# Mutating a nanobody against a head decoration protein

The target is a head decoration protein from Pseudomonadota, or possibly one domain of it: MTVLTQPPGMGDVLKYELNPNFTRESVTLLAGAAYPVGAVLGRITASGKYKLATSGGTDGAQTAAAVLLYAVDATAADASALVVTRGPAIVSKAALVFDATVDDPAKTVTKHGQLTALGIIPRDTA

The starting binder is a 117-residue nanobody: QVQLAESGGGLVQPGGSLRLSCSASGGTSSIKKMGWYRQAPGKQRELVASIYLTPSGYTNYADSVKGRFTISRDNVEKRVYLEMNNLKPEDTAVYYCNAQDDTTQYWGQGTQVTVSS

A model of the two together, with the target as the first chain:
Amino acid sequence: MTVLTQPPGMGDVLKYELNPNFTRESVTLLAGAAYPVGAVLGRITASGKYKLATSGGTDGAQTAAAVLLYAVDATAADASALVVTRGPAIVSKAALVFDATVDDPAKTVTKHGQLTALGIIPRDTA
Amino acid sequence: QVQLAESGGGLVQPGGSLRLSCSASGGTSSIKKMGWYRQAPGKQRELVASIYLTPSGYTNYADSVKGRFTISRDNVEKRVYLEMNNLKPEDTAVYYCNAQDDTTQYWGQGTQVTVSS
Repeated sequence: MTVLTQPPGMGDVLKYELNPNFTRESVTLLAGAAYPVGAVLGRITASGKYKLATSGGTDGAQTAAAVLLYAVDATAADASALVVTRGPAIVSKAALVFDATVDDPAKTVTKHGQLTALGIIPRDTA
Repeated sequence: QVQLAESGGGLVQPGGSLRLSCSASGGTSSIKKMGWYRQAPGKQRELVASIYLTPSGYTNYADSVKGRFTISRDNVEKRVYLEMNNLKPEDTAVYYCNAQDDTTQYWGQGTQVTVSS
């Protein structure tokens, strides 16, 4: 590997936030994945843990509920994470990352709508 | 208009390897994710692997190919590769390159991969 790249950071995804004390929460990410900055997460109703929000399913995570601010490696175990769960906030559409089940533009637009309902506004620019 | 060109398909024995390549050309600046789907005769098209062209480089794999297939990218050239190792007869399919922006997806013509015992 010889390509120099800047790792993604919070500023790549979170473009505006009125009050971080209100918009952010600490949550638990479900073990089994490495979660990137900008991951769109859903909350599993039974456990209260978060995972990548799915297209489909009935466990609660089929509805987008948060956006991840910092990369978290939960491959081996559950891990704490700082997320935006509500607005007023603006996130970059280009920086959002989705679960494999969100595999076409219509499903992506649905997730944007779910975030918008929380006051987390996806924008094309920045 | 975005155009996708695949290469690298062919005939290989079980346990063999192939490397697929796909390049995107045309108005490619908004492409966010690229990947590979496959379709065997009589079956539905299924995701094989995808990679985000965003800084995260996040990858997804179908369970059936994890540990055997690796997707990689060249963001500057809008090109992706699929390295397929330990190929099995059930991997036989037409493999299609896919590219997506937030509103549109684009498909290649497909390249045949045949794993023959």

Numbering runs sequentially along each chain, without an antibody numbering scheme. All structures and binding outcomes here come from a model, and none has been measured.

The site is mostly loops, with some short helical stretches. The nanobody's CDR2 lies against target P36, V97 and F98, while CDR1 hydrogen bonds to the backbone of target K93, L96 and V102. CDR3 meets target D103 and P105, and places its own D102 near the like-charged D124 of the target.

Each mutant is compared with the baseline, the best design up to that point.

## S56F and D101S

Binder S56, in CDR2, grazes target P8 and V97, and D101, in CDR3, brushes target P105. With phenylalanine and serine in their places, the mutant comes out behind in the prediction.

The model cannot place it reliably. A phenyl ring may be too bulky at 56, but either mutation could be responsible.

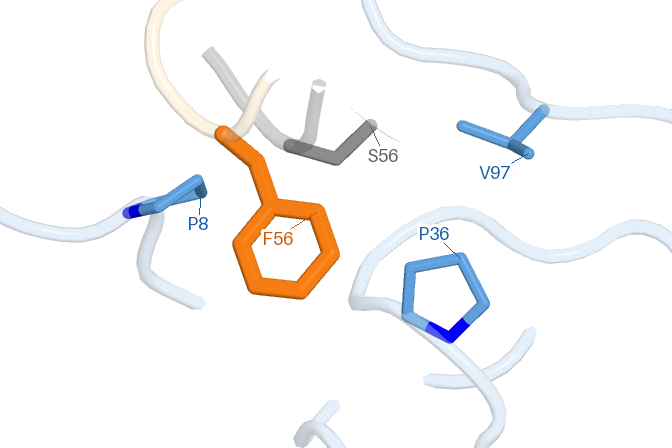
S56F beside target P8, P36 and V97, with the old side chain in gray, the new one in orange and target residues in blue. The close-ups each come from a single predicted structure, whose polar contacts are dashed; only those that persist from model to model count as bonds in the text.

## Y52I and Q100Y

In CDR2, Y52 rests on target V97 and hydrogen bonds to the backbone of F98. In CDR3, Q100 bonds to the backbone of target D103. Replacing both gives a poorer predicted binder.

No dependable pose emerges. Both backbone bonds are at risk, and their effects cannot be separated.

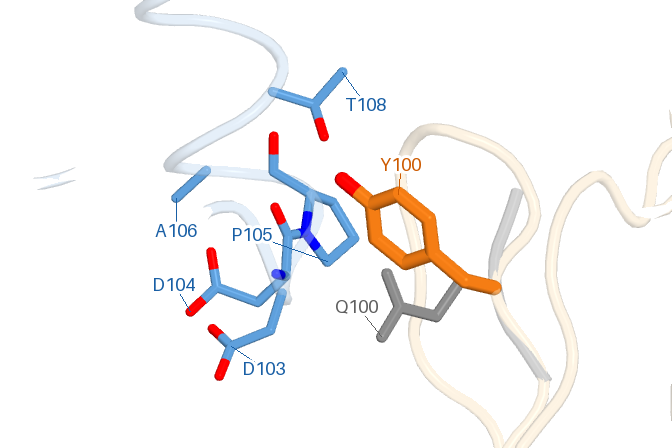
Q100Y overlaid on the baseline pose, near target D103, D104, P105, A106 and T108.

## Y58L and Q100S

This mutant shortens two binder side chains: CDR2's Y58, which lies on target P36 and V97, and Q100, the partner of target D103. The pair is computed to be unfavorable.

Its position on the target is uncertain. Leucine lacks a flat ring and serine lacks glutamine's reach, so either might loosen the fit.

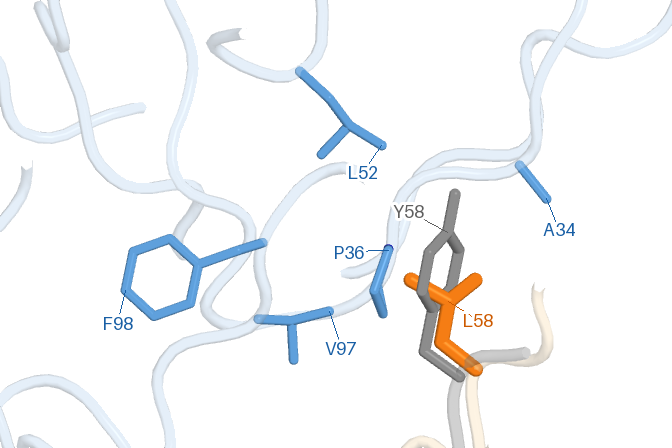
Y58L among target A34, P36, L52, V97 and F98.

## Y52T

Here binder Y52, with its contacts to target V97 and F98, is changed alone. The threonine mutant is less likely to bind, by the model.

It has no well-defined pose. Threonine keeps a hydroxyl, but is probably too short to cover V97 as the ring does.

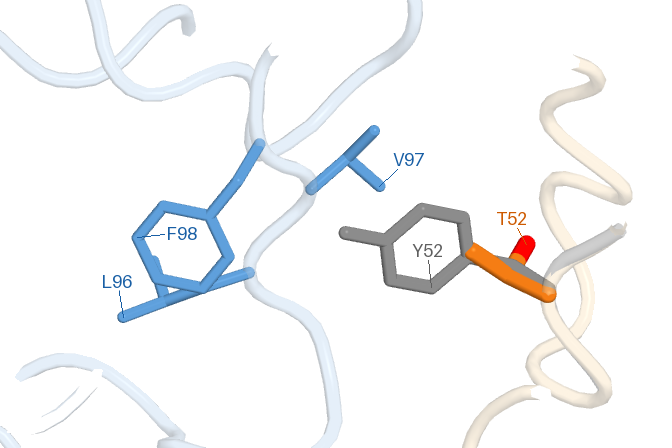
Y52T superimposed on the baseline pose, with target L96, V97 and F98.

## P55K

P55, in CDR2, makes only glancing contact with target P8. Lysine here comes out far ahead in the prediction and becomes the baseline.

K55 lies against target P8 and D12 and forms a salt bridge with D12. Elsewhere, binder Q100 gains contact with target D104. Lysine seems well suited to this spot, with a hydrocarbon stem for the proline and a positive tip for the aspartate. Removing the binder's proline may also free the loop.

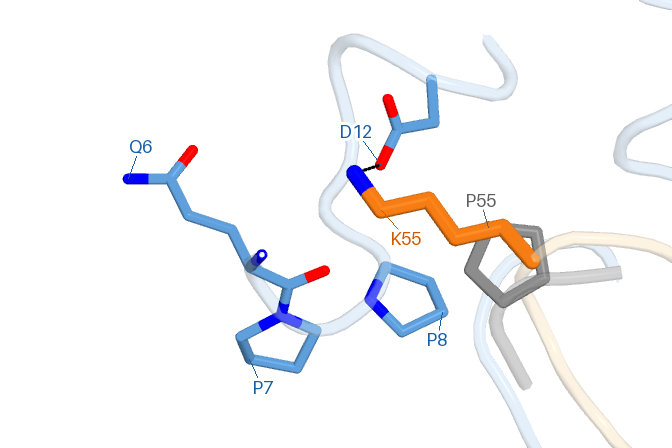
P55K next to target Q6, P7, P8 and D12.

## D101E

Binder D101 sits at the fringe of the interface, just touching target P105. Lengthening it to glutamate makes a poorer predicted binder.

E101 has the same charge and the same faint contact, so the contacts do not explain the decline.

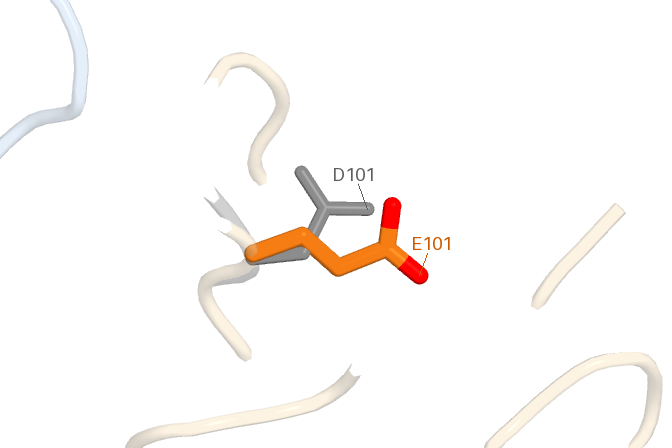
D101E, with no target residue close enough to draw.

## Y58F and D101E

D101E, near target P105, now comes with removal of the hydroxyl from binder Y58, the ring on target P36 and V97. Together they are computed to be favorable, and both enter the baseline.

F58 keeps those contacts and adds target L52, while E101 remains peripheral. Binder K55 also reaches target Q6, and framework N60 bonds to the backbone of target F98. Since D101E alone falls behind, the gain likely comes from Y58F, whose nonpolar ring should suit this hydrophobic patch.

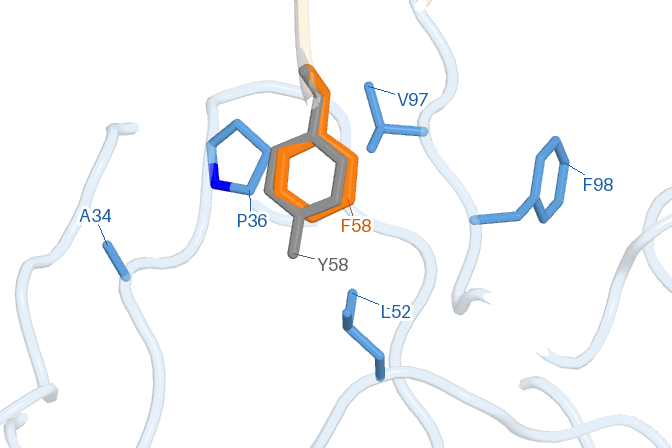
Y58F surrounded by target A34, P36, L52, V97 and F98.

## T103F

T103, in CDR3, lightly touches target P105 and V109. A phenylalanine here leaves the mutant much less likely to bind, by the model.

The predicted complex becomes unreliable. Although those neighbors are nonpolar, a large ring may crowd them or reshape CDR3.

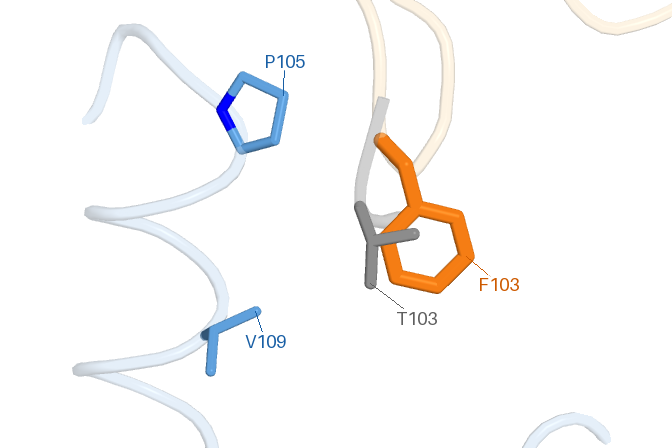
T103F near target P105 and V109.

## F58W

Binder F58 covers target P36, L52 and V97. Enlarging it to tryptophan is computed to be strongly unfavorable.

The model finds no convincing pose. The wider indole, with its polar NH, presumably matches the patch less well than a phenyl ring.

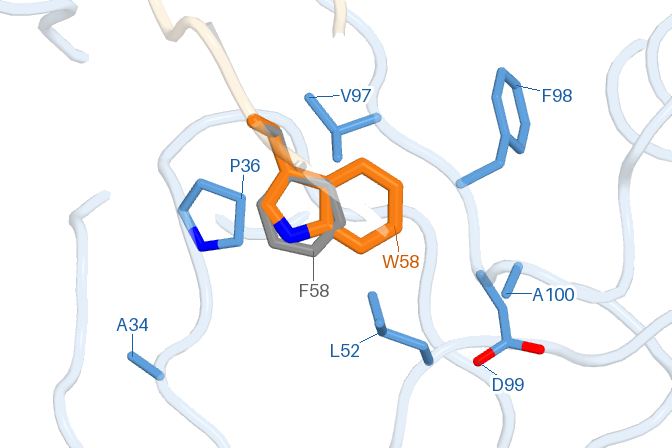
F58W placed on the baseline pose, with target A34, P36, L52 and V97 through A100.

## S56G

Glycine removes the side chain of binder S56, which skims target P8 and V97. This mutant lands far behind in the prediction.

G56 still grazes P8 but no longer V97. That small change hardly accounts for so large a drop, and added flexibility in CDR2 may contribute.

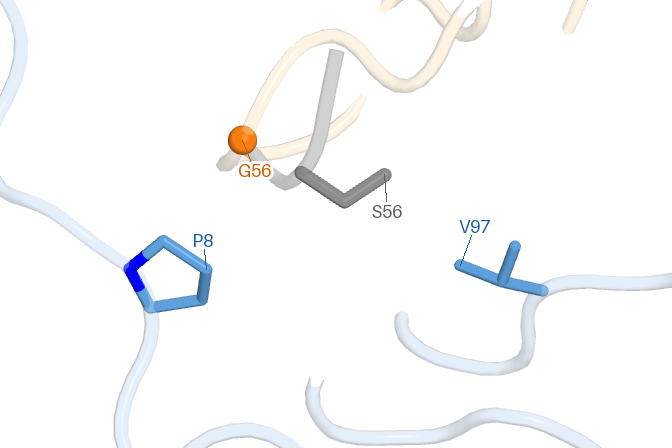
S56G with target P8 and V97.

## S56D

The same serine, beside target P8 and V97, becomes aspartate. The result is a much poorer predicted binder.

No trustworthy pose is available. Plausibly, a carboxylate pays to shed water beside these nonpolar residues and finds no partner in return.

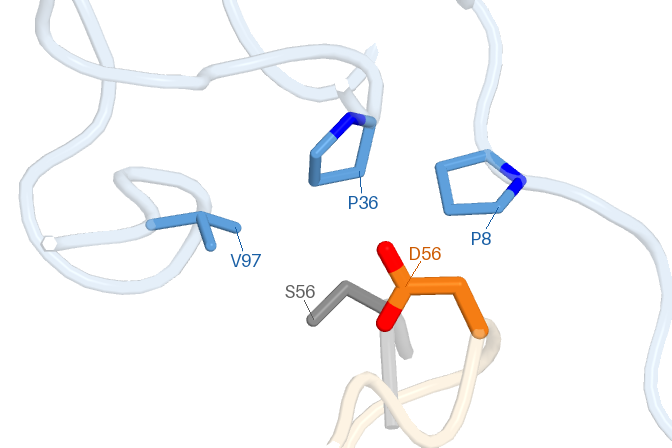
S56D facing target P8, P36 and V97.

## T54N

In CDR2, T54 only brushes target A94. With asparagine, the design is more likely to bind, by the model, and the mutation is kept.

N54 hydrogen bonds to the backbone of A94, while binder K32 loses its packing on that residue. The amide probably reaches a backbone group that the shorter threonine cannot, which appears to outweigh the loss.

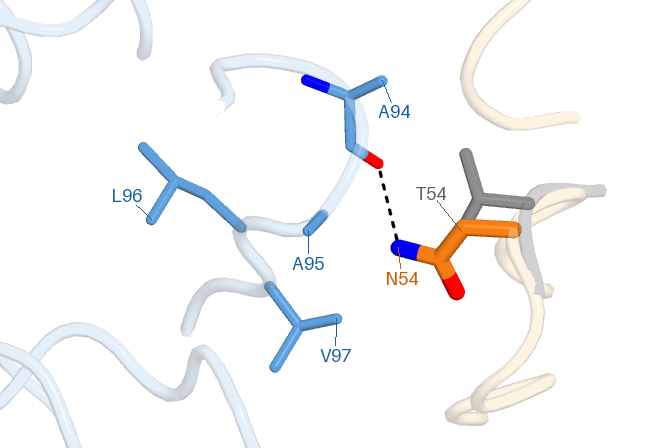
T54N alongside target A94, A95, L96 and V97.

## Y52Q and F58W

Both binder rings on target V97 change: Y52, which also bonds to target F98, and F58, which also touches target P36 and L52. The combination is computed to be unfavorable.

Q52 bonds to the backbone of target L96 instead, giving up V97 and F98. W58 retains P36 and V97 but misses L52. Tryptophan can therefore fit in this context, though the pair seems to cover the hydrophobic patch less fully.

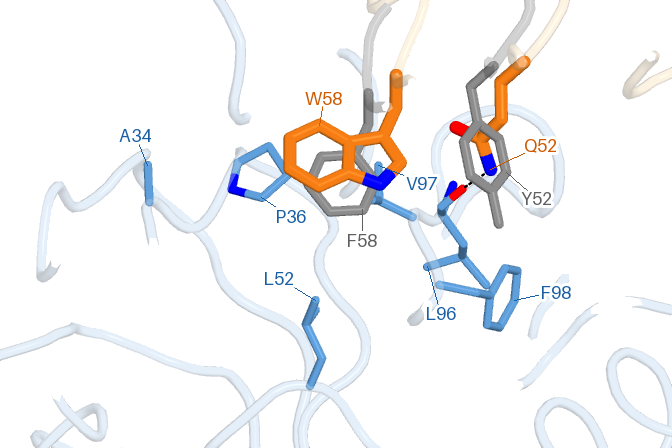
F58W and Y52Q with target A34, P36, L52, L96, V97 and F98.

## K33V and Y52E

K33, in CDR1, hydrogen bonds to the backbone of target V102, and binder Y52 holds target V97 and F98. Swapping in valine and glutamate puts the mutant far behind in the prediction.

It cannot be placed with confidence. Valine has no side-chain donor, and glutamate brings charge to a nonpolar contact. Either or both could matter.

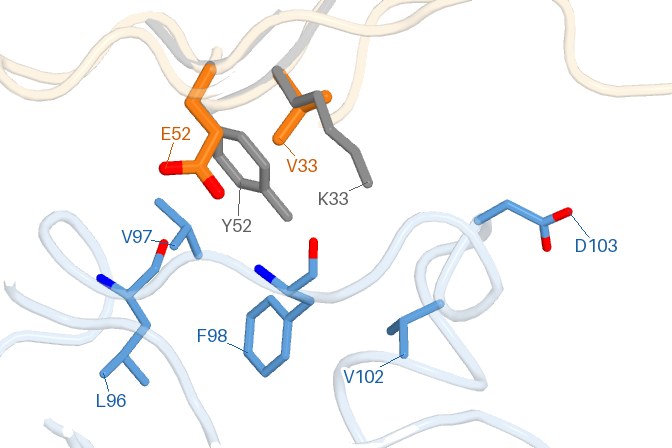
Y52E and K33V overlaid on the baseline pose, near target L96, V97, F98, V102 and D103.

## Q105I

Binder Q105, in CDR3, leans on target P105. The isoleucine mutant is a poorer predicted binder.

I105 touches target D104 as well as P105. However, binder Q100 loses its contact with D104, and framework Y37 loses a hydrogen bond to the backbone of target D103. The branched side chain may gain its packing by displacing useful neighbors.

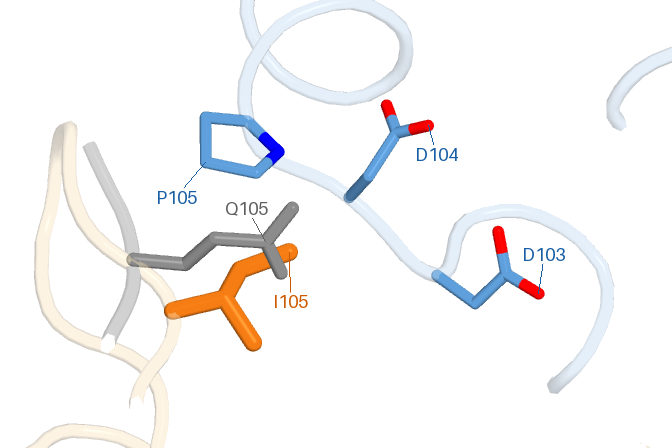
Q105I against target D103, D104 and P105.

## K32R and S56T

In the current baseline, CDR1's K32 only skims target A94 and D124, while binder S56 grazes target P8, P36 and V97. Arginine and threonine together come out ahead in the prediction, and both are carried forward.

R32 settles against A94 and forms a salt bridge with D124, probably helped by its longer reach. T56 sits snugly on P8 and P36, apparently through its extra methyl group. Neither mutation is tested alone, so the gain belongs to the pair.

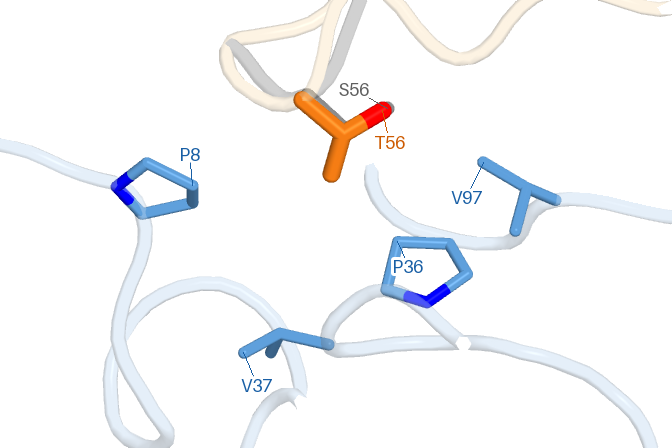
S56T near target P8, P36, V37 and V97.

## R32S

Binder R32 rests on target A94 and pairs with D124. Cutting it back to serine makes the design less likely to bind, by the model.

S32 has no lasting contact with the target. Binder T56 gains target V97, and binder D102 forms a salt bridge with target K93, but these apparently do not compensate. The comparison supports a long, positive side chain at 32, without deciding between arginine and lysine.

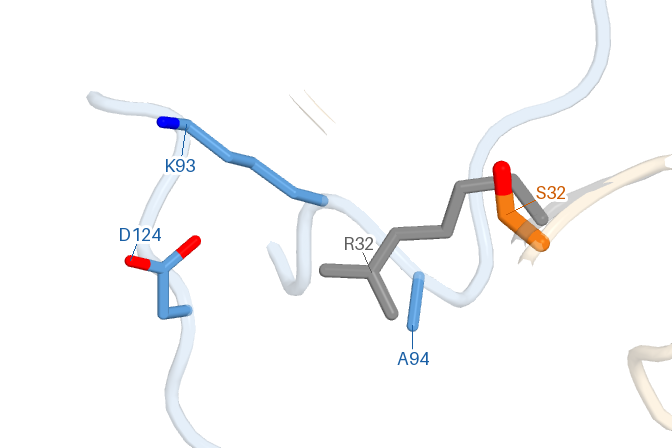
R32S with target K93, A94 and D124.

## Y52L

Leucine replaces binder Y52, still set against target V97 and bonded to the F98 backbone. The mutation is computed to be highly unfavorable.

The model yields no reliable pose. Since aliphatic, polar and charged replacements all appear in losing mutants, the position probably needs tyrosine's combination of a flat ring and hydrogen bonding.

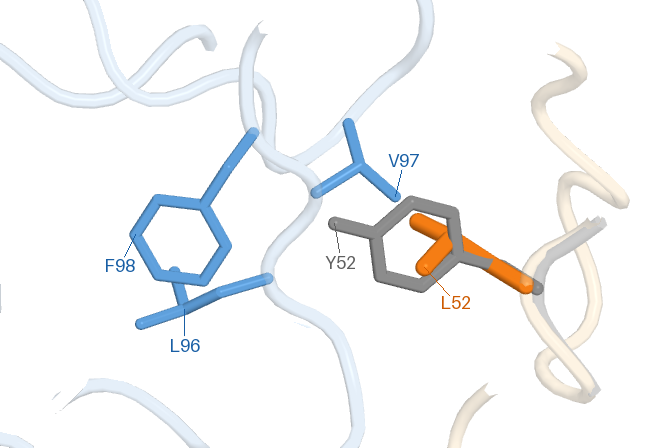
Y52L superimposed on the baseline pose, beside target L96, V97 and F98.

## The resulting design

The best design overall carries K32R, T54N, P55K, S56T, Y58F and D101E. It is a far better predicted binder than the start, and the model is confident in its interface.

Its sequence is: QVQLAESGGGLVQPGGSLRLSCSASGGTSSIRKMGWYRQAPGKQRELVASIYLNKTGFTNYADSVKGRFTISRDNVEKRVYLEMNNLKPEDTAVYYCNAQEDTTQYWGQGTQVTVSS

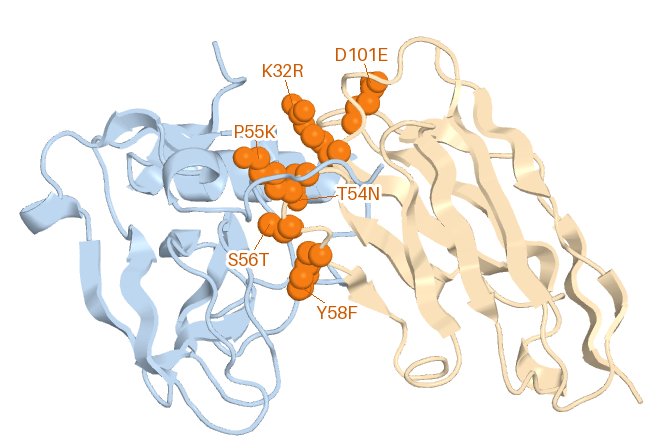
The whole final complex, with the target in pale blue, the binder in pale orange and side chains that differ from the start as orange spheres.

## What this target wants from a binder

The predictions favor an aromatic center in CDR2: tyrosine at 52 for target V97 and the F98 backbone, and phenylalanine at 58 for target P36, L52 and V97. Beside them, position 56 appears to need a small, uncharged side chain, such as threonine against target P8 and P36.

Around that center, the model prefers long, positive side chains that reach target aspartates, with K55 meeting D12 and R32 meeting D124. Polar binder residues also engage the target's backbone: N54 at A94 and A95, N60 at F98, K33 at V102, and Y37 and Q100 at D103. Of these, only N54 is supported by a single mutation. Binder L47 on target A100 and Q105 on target P105 add further packing.

The predictions argue against replacing binder Y52, or putting tryptophan at 58, glycine or aspartate at 56, serine at 32, phenylalanine at 103 or isoleucine at 105. The favored designs keep the central rings and improve the fit of the residues around them.